Nanobody design against a molybdopterin synthase subunit

The target is the molybdopterin synthase sulfur carrier subunit from Chloroflexota.

Target sequence: MNITVQVRLYALLRDYHPGPDNSNPFSVTVPVGTTVIGLAEVLELPNGLLRNAFINNAACELDTCLNDSDSISLFPPVSGGNK

Starting nanobody, numbered sequentially along the chain: QVQLQESGGGLVQAGGSLRLSCAASGSDVMSYELGWYRQAPGKEREFVAGINSDGSTNYADSVKGRFTISRDNAKNTVYLQMNSLKPEDTAVYYCAVRVPITLVGLPGPGYKIRYWGQGTQVTVSS

All structures and binding effects here are computed predictions and should not be taken as experimental findings.

Q: Round 1 makes the CDR3 replacements T102N and V104Q in the starting design, our first reference. Binder Thr102 forms a backbone hydrogen bond with target Ser27, and Val104 grazes target Asn24 and Pro25. True or false: the pair strengthens binding.

A: False; predicted binding gets weaker. The variant has no reliable placement on the target. Both lost side chains are beta-branched, a shape that favors extended backbone, so the loop may pair less readily with the target's strand.

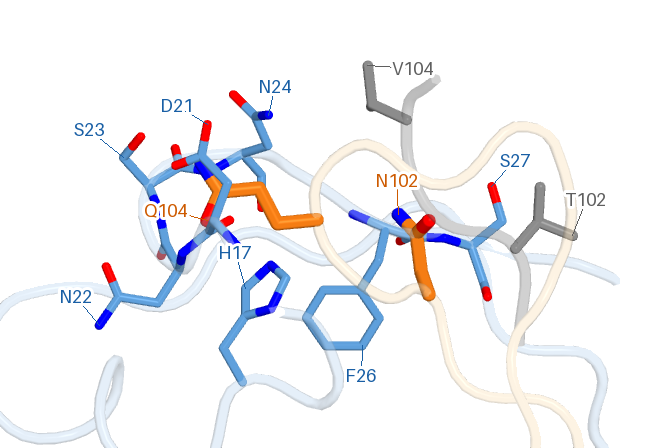
T102N and V104Q overlaid on the reference pose near target Asn24, Phe26 and Ser27, with old side chains gray, new ones orange and target residues blue. Each close-up shows one of several predicted models, with close polar atoms joined by dashes; some don't hold up in repeat predictions, and the text doesn't count them.

Q: Round 2 tries T102D alone, at the binder residue that bonds to the backbone of target Ser27. Should I expect it to leave binding intact, or change it?

A: Change it, for the worse, according to the prediction. No convincing complex emerges. Aspartate is much less at home in a strand than threonine, which suggests that the side chain matters even when the backbone makes the contact.

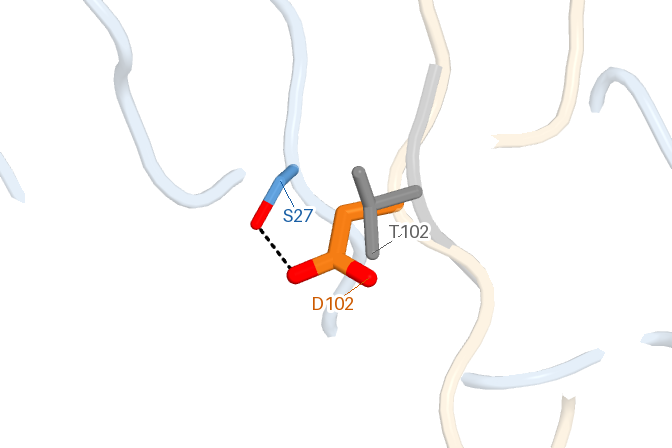
T102D beside target Ser27.

Q: Round 3 makes P100N in CDR3. Binder Pro100 rests against target Thr29 and shares a backbone hydrogen bond with it. What is the binding outcome?

A: Predicted binding is essentially unchanged, and the reference stays. Asn100 keeps the hydrogen bond but loses the packing, so the proline ring appears dispensable.

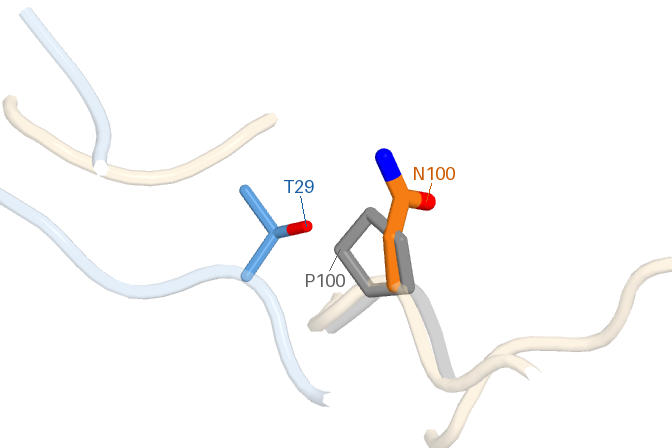
P100N beside target Thr29.

Q: Round 4 makes K112R in CDR3. Binder Lys112 lies against target Leu43 and Glu44, forming a salt bridge with the latter. In which direction does this push binding?

A: Downward, in the prediction, with the bound arrangement left uncertain. Arginine keeps the positive charge, so the likelier problem is shape: its broad, flat tip may not fit where lysine's compact amine does.

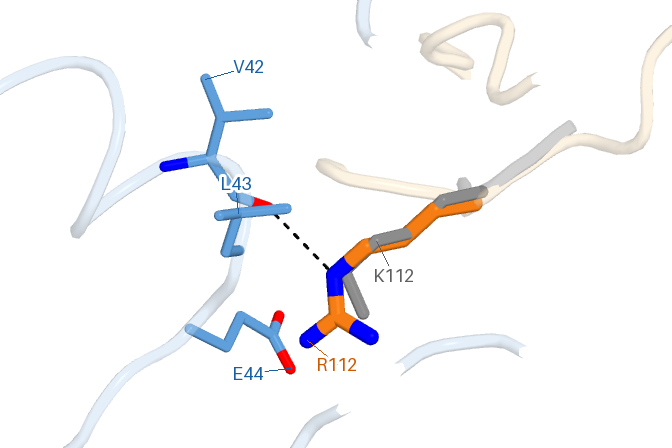
K112R near target Val42, Leu43 and Glu44.

Q: Round 5 combines T102D with K112V, replacing the binder's backbone partner for target Ser27 and its lysine on target Leu43 and Glu44. How does this variant bind compared with the reference?

A: It is predicted to bind more weakly, and finds no dependable pose. Valine cannot form a salt bridge, but T102D is already unfavorable alone, so the cost of K112V is unknown.

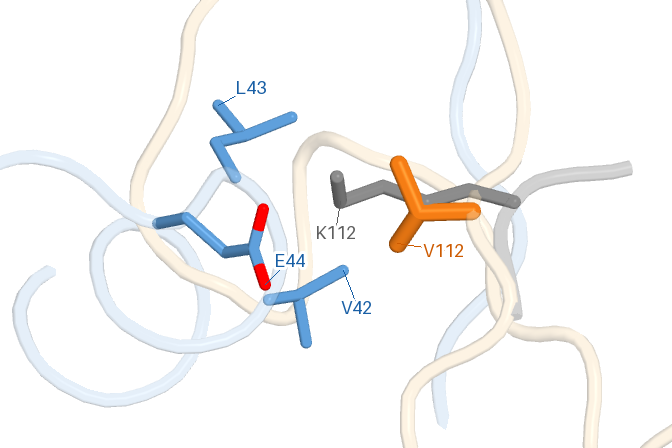
K112V overlaid on the reference pose near target Val42, Leu43 and Glu44.

Q: Round 6 makes V99R and V104I in CDR3. Binder Val99 packs against Val42 in a target helix, while Val104 brushes target Asn24 and Pro25. True or false: these replacements strengthen binding.

A: False; computed binding gets weaker, and the docking becomes unclear. A long, charged arginine seems a poor partner for the hydrophobic Val42, though the milder V104I could also contribute.

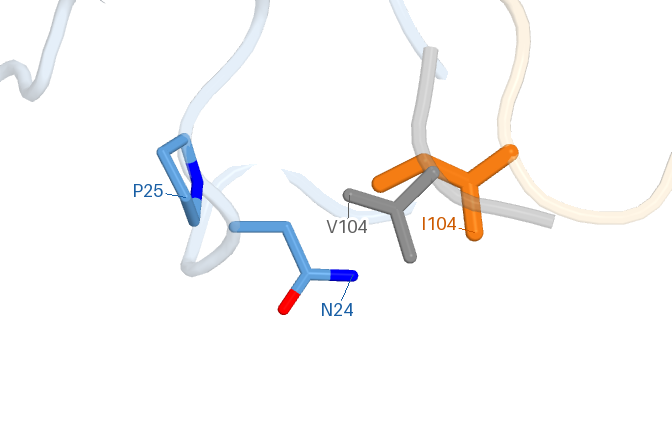
V104I overlaid on the reference pose near target Asn24 and Pro25.

Q: Round 7 pairs S31N in CDR1 with I101L in CDR3. Binder Ser31 touches target Pro31 and makes a backbone hydrogen bond to target Asn2, and Ile101 packs on target Pro18. Should I expect binding to hold or change?

A: Expect a change for the worse. The variant cannot be placed with confidence. Leucine is as hydrophobic as isoleucine but branches farther out, which may spoil a close fit; the effect of S31N cannot be separated.

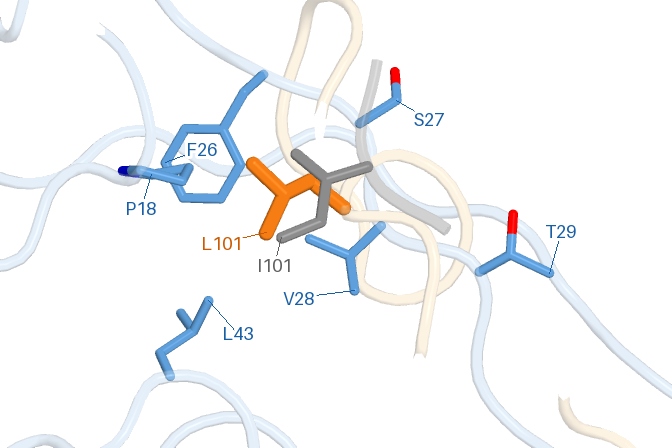
I101L overlaid on the reference pose near target Pro18, Phe26, Val28 and Leu43.

Q: Round 8 makes S31R and Y32M in CDR1. Both original binder residues lean on target Pro31, and Ser31 also bonds to target Asn2. How would you characterise the outcome?

A: Impaired binding is predicted, without a well-defined complex. Aromatic rings stack well against proline, so losing the tyrosine may cost that fit. Alternatively, arginine may crowd the space that serine occupies.

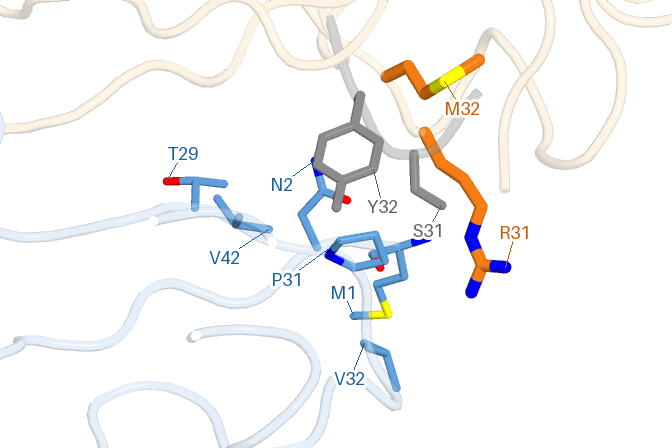
S31R and Y32M overlaid on the reference pose near target Asn2, Pro31 and Val42.

Q: Round 9 makes Y32V and T102K, altering the binder's ring on target Pro31 and its threonine opposite target Ser27. In which direction does binding move?

A: Downward, as modelled, and no trustworthy pose results. Valine may be too short to cover the proline, and lysine lacks threonine's branching. Either replacement could be responsible.

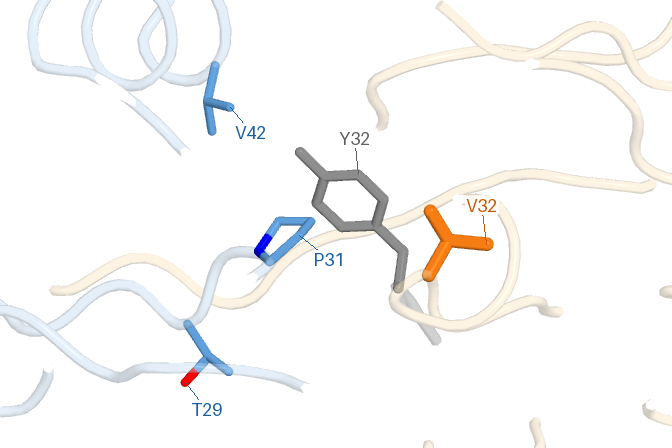
Y32V overlaid on the reference pose near target Thr29, Pro31 and Val42.

Q: Round 10 tries P100Y, replacing the binder proline that packs on target Thr29 and bonds to its backbone. How does the variant compare with the reference?

A: It is predicted to bind more tightly and becomes the new reference. Tyr100 keeps the backbone bond to Thr29. Binder Val104 gains a backbone hydrogen bond with target Pro25, while binder Ser31 loses its bond to target Asn2. The tyrosine ring makes no steady contact, so the benefit may be indirect. Removing proline is not enough, since asparagine gives no gain; tyrosine's greater liking for strands may help.

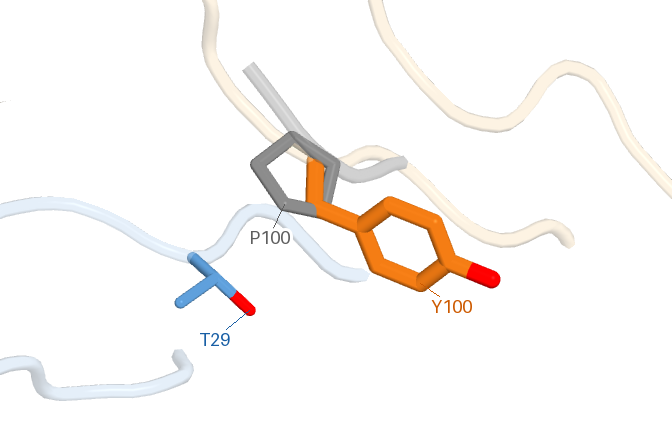
P100Y beside target Thr29.

Q: Round 11 adds E33H and V104Y to the Tyr100 reference. Binder Glu33, in CDR1, has no steady target contact. Val104 now packs on target Pro25 and makes backbone hydrogen bonds to it and to target Asn24. True or false: this strengthens binding.

A: False; predicted binding gets far weaker, and the binder has no settled position. A bulky ring at 104 may disrupt the close backbone approach, though losing Glu33 could also disturb the binder's own loops.

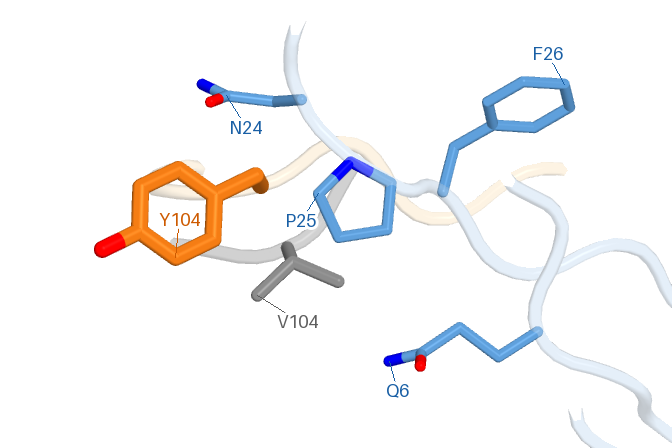
V104Y near target Gln6, Asn24, Pro25 and Phe26.

Q: Round 12 makes V99I, enlarging the binder side chain that sits on target Val42. Should I expect binding to stay intact, or change?

A: It changes for the worse in the prediction. Ile99 still packs on Val42, but binder Arg114 loses its salt bridge with target Glu41. The site may be snug enough that an extra methyl group shifts the binder against the helix.

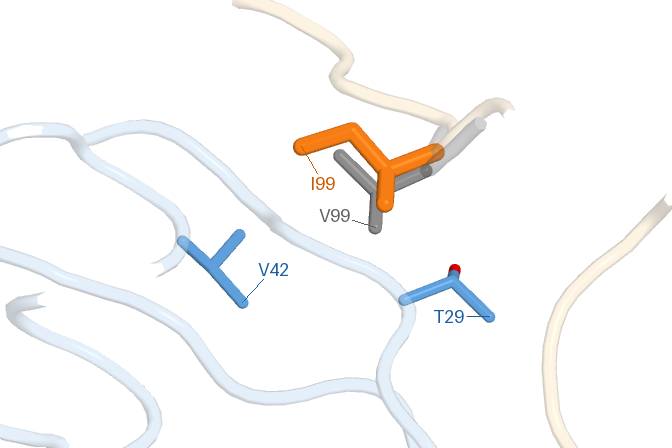
V99I near target Thr29 and Val42.

Q: Round 13 makes I113V in CDR3, where binder Ile113 has no lasting contact with the target. What is the binding outcome?

A: Computed binding is impaired. Val113 also stays clear of the target, while binder Leu103 and Leu106 pick up packing on target Pro18 and Pro20, respectively. These contacts do not explain the decline; isoleucine may help support the loop from within.

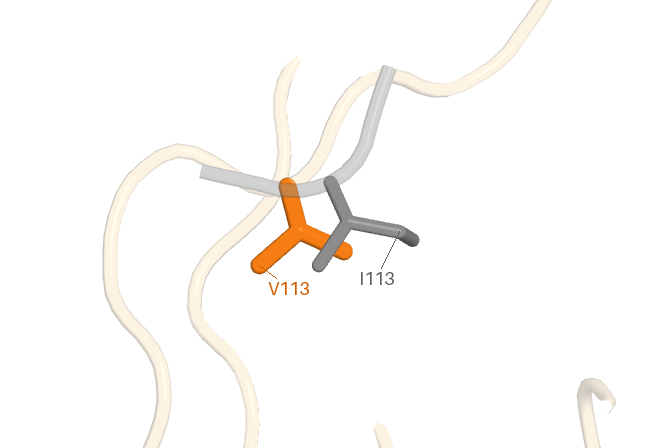
I113V, with no target residue close enough to be drawn.

Q: Round 14 combines Y100Q with R114F in CDR3. Binder Tyr100 bonds to the backbone of target Thr29, and Arg114 packs on target Val42 and forms a salt bridge with target Glu41. In which direction does the pair push binding?

A: Sharply upward, in the prediction, and both replacements enter the reference. Gln100 retains the backbone bond. Phe114 gives up the salt bridge and packs on Val42 and target Glu44. Elsewhere, binder Tyr32 gains packing on target Val42, Val99 on target Val28, and Leu103 on target Pro18, while Val104 loses its backbone bond with target Pro25.

A plausible reading is that enclosing Val42 in hydrophobic side chains is worth more than a salt bridge, for which water competes. Neither replacement is tested alone, however, so the credit belongs to the pair.

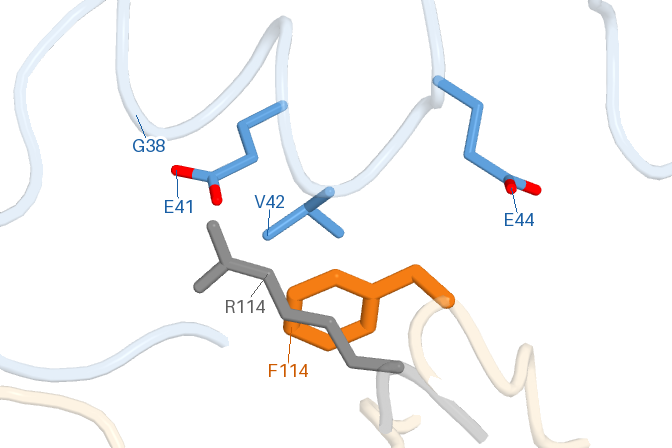
R114F near target Gly38, Glu41, Val42 and Glu44.

Q: Round 15 adds I101F and I113D to the Gln100 and Phe114 reference. Binder Ile101 now nestles against target Pro18, Phe26 and Val28, and Ile113 just skims target Glu44. How does this variant bind by comparison?

A: It is predicted to bind far more weakly, with no credible docking. Phenylalanine may overfill the hydrophobic hollow, while aspartate brings negative charge near Glu44 and removes a possible loop support. Either or both could matter.

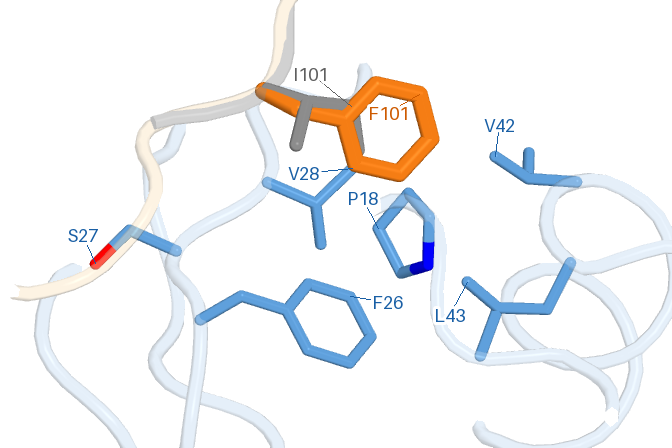
I101F among target Pro18, Phe26, Val28, Val42 and Leu43.

Q: Round 16 makes S53N in CDR2 together with K112R. Binder Ser53 only just reaches target Asn2, and Lys112 keeps its packing on target Leu43 and Glu44 and its salt bridge with Glu44. True or false: the pair strengthens binding.

A: False; modelled binding gets weaker. Asn53 gains a hydrogen bond to Asn2. Arg112 bonds to the backbone of Leu43 but loses the lysine's packing and salt bridge, and binder Ile101 slips off target Phe26. Since K112R also hurts alone, it is the likelier cause.

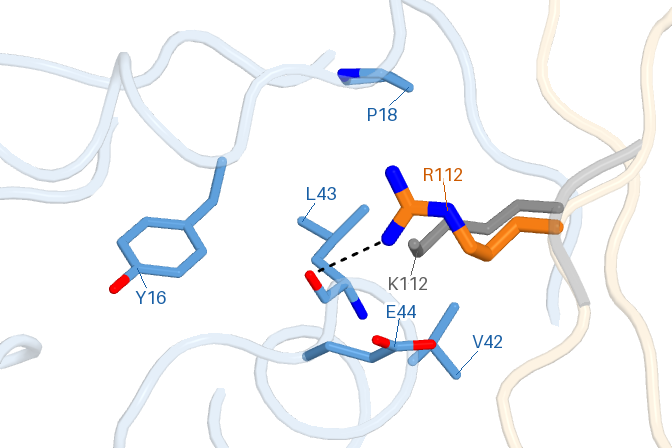
K112R near target Pro18, Val42, Leu43 and Glu44.

Q: Which design is best overall?

A: The round 14 design, which differs from the start by P100Q and R114F. It is predicted to bind far better than the starting nanobody, although its modelled interface is only moderately confident.

Final sequence: QVQLQESGGGLVQAGGSLRLSCAASGSDVMSYELGWYRQAPGKEREFVAGINSDGSTNYADSVKGRFTISRDNAKNTVYLQMNSLKPEDTAVYYCAVRVQITLVGLPGPGYKIFYWGQGTQVTVSS

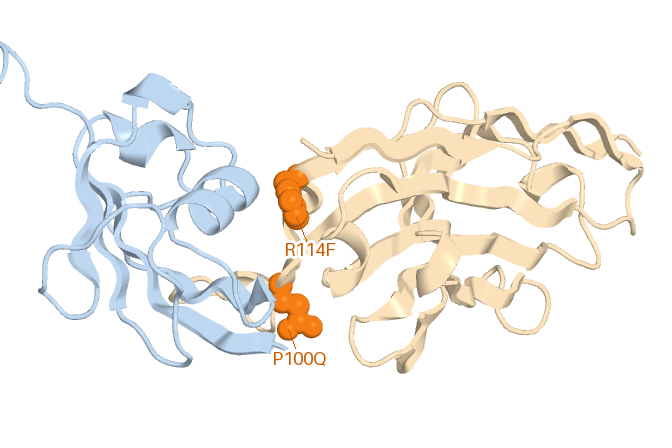
The final complex, with the target pale blue, the binder pale orange and side chains that differ from the start as orange spheres.

Q: What does this target want from a binder?

A: The predictions favor a CDR3 that pairs with the target's strand, binder 100 with Thr29 and binder 102 with Ser27. Position 100 accepts varied side chains, with glutamine in the best design, while threonine is preferred at 102.

They also favor closely fitted hydrophobic packing. Binder Tyr32, Val99 and Phe114 surround target Val42, Ile101 sits against target Pro18, Phe26 and Val28, and Leu103 covers target Pro18 and Gly19. At the edges, binder Ser31 and Tyr32 meet target Pro31, and Val104 meets target Asn24. Binder Lys112 supplies the salt bridge to target Glu44, and Tyr115 hydrogen-bonds to target Glu41, where a salt bridge appears optional.

The predictions argue against aspartate at binder 102, arginine at 112, enlarging Val99 and shortening Ile113. Replacements at binder 31, 32, 101 and 104 also fare poorly, though only ever in pairs. Even conservative swaps can cost predicted binding here, and added contacts do not guarantee a gain.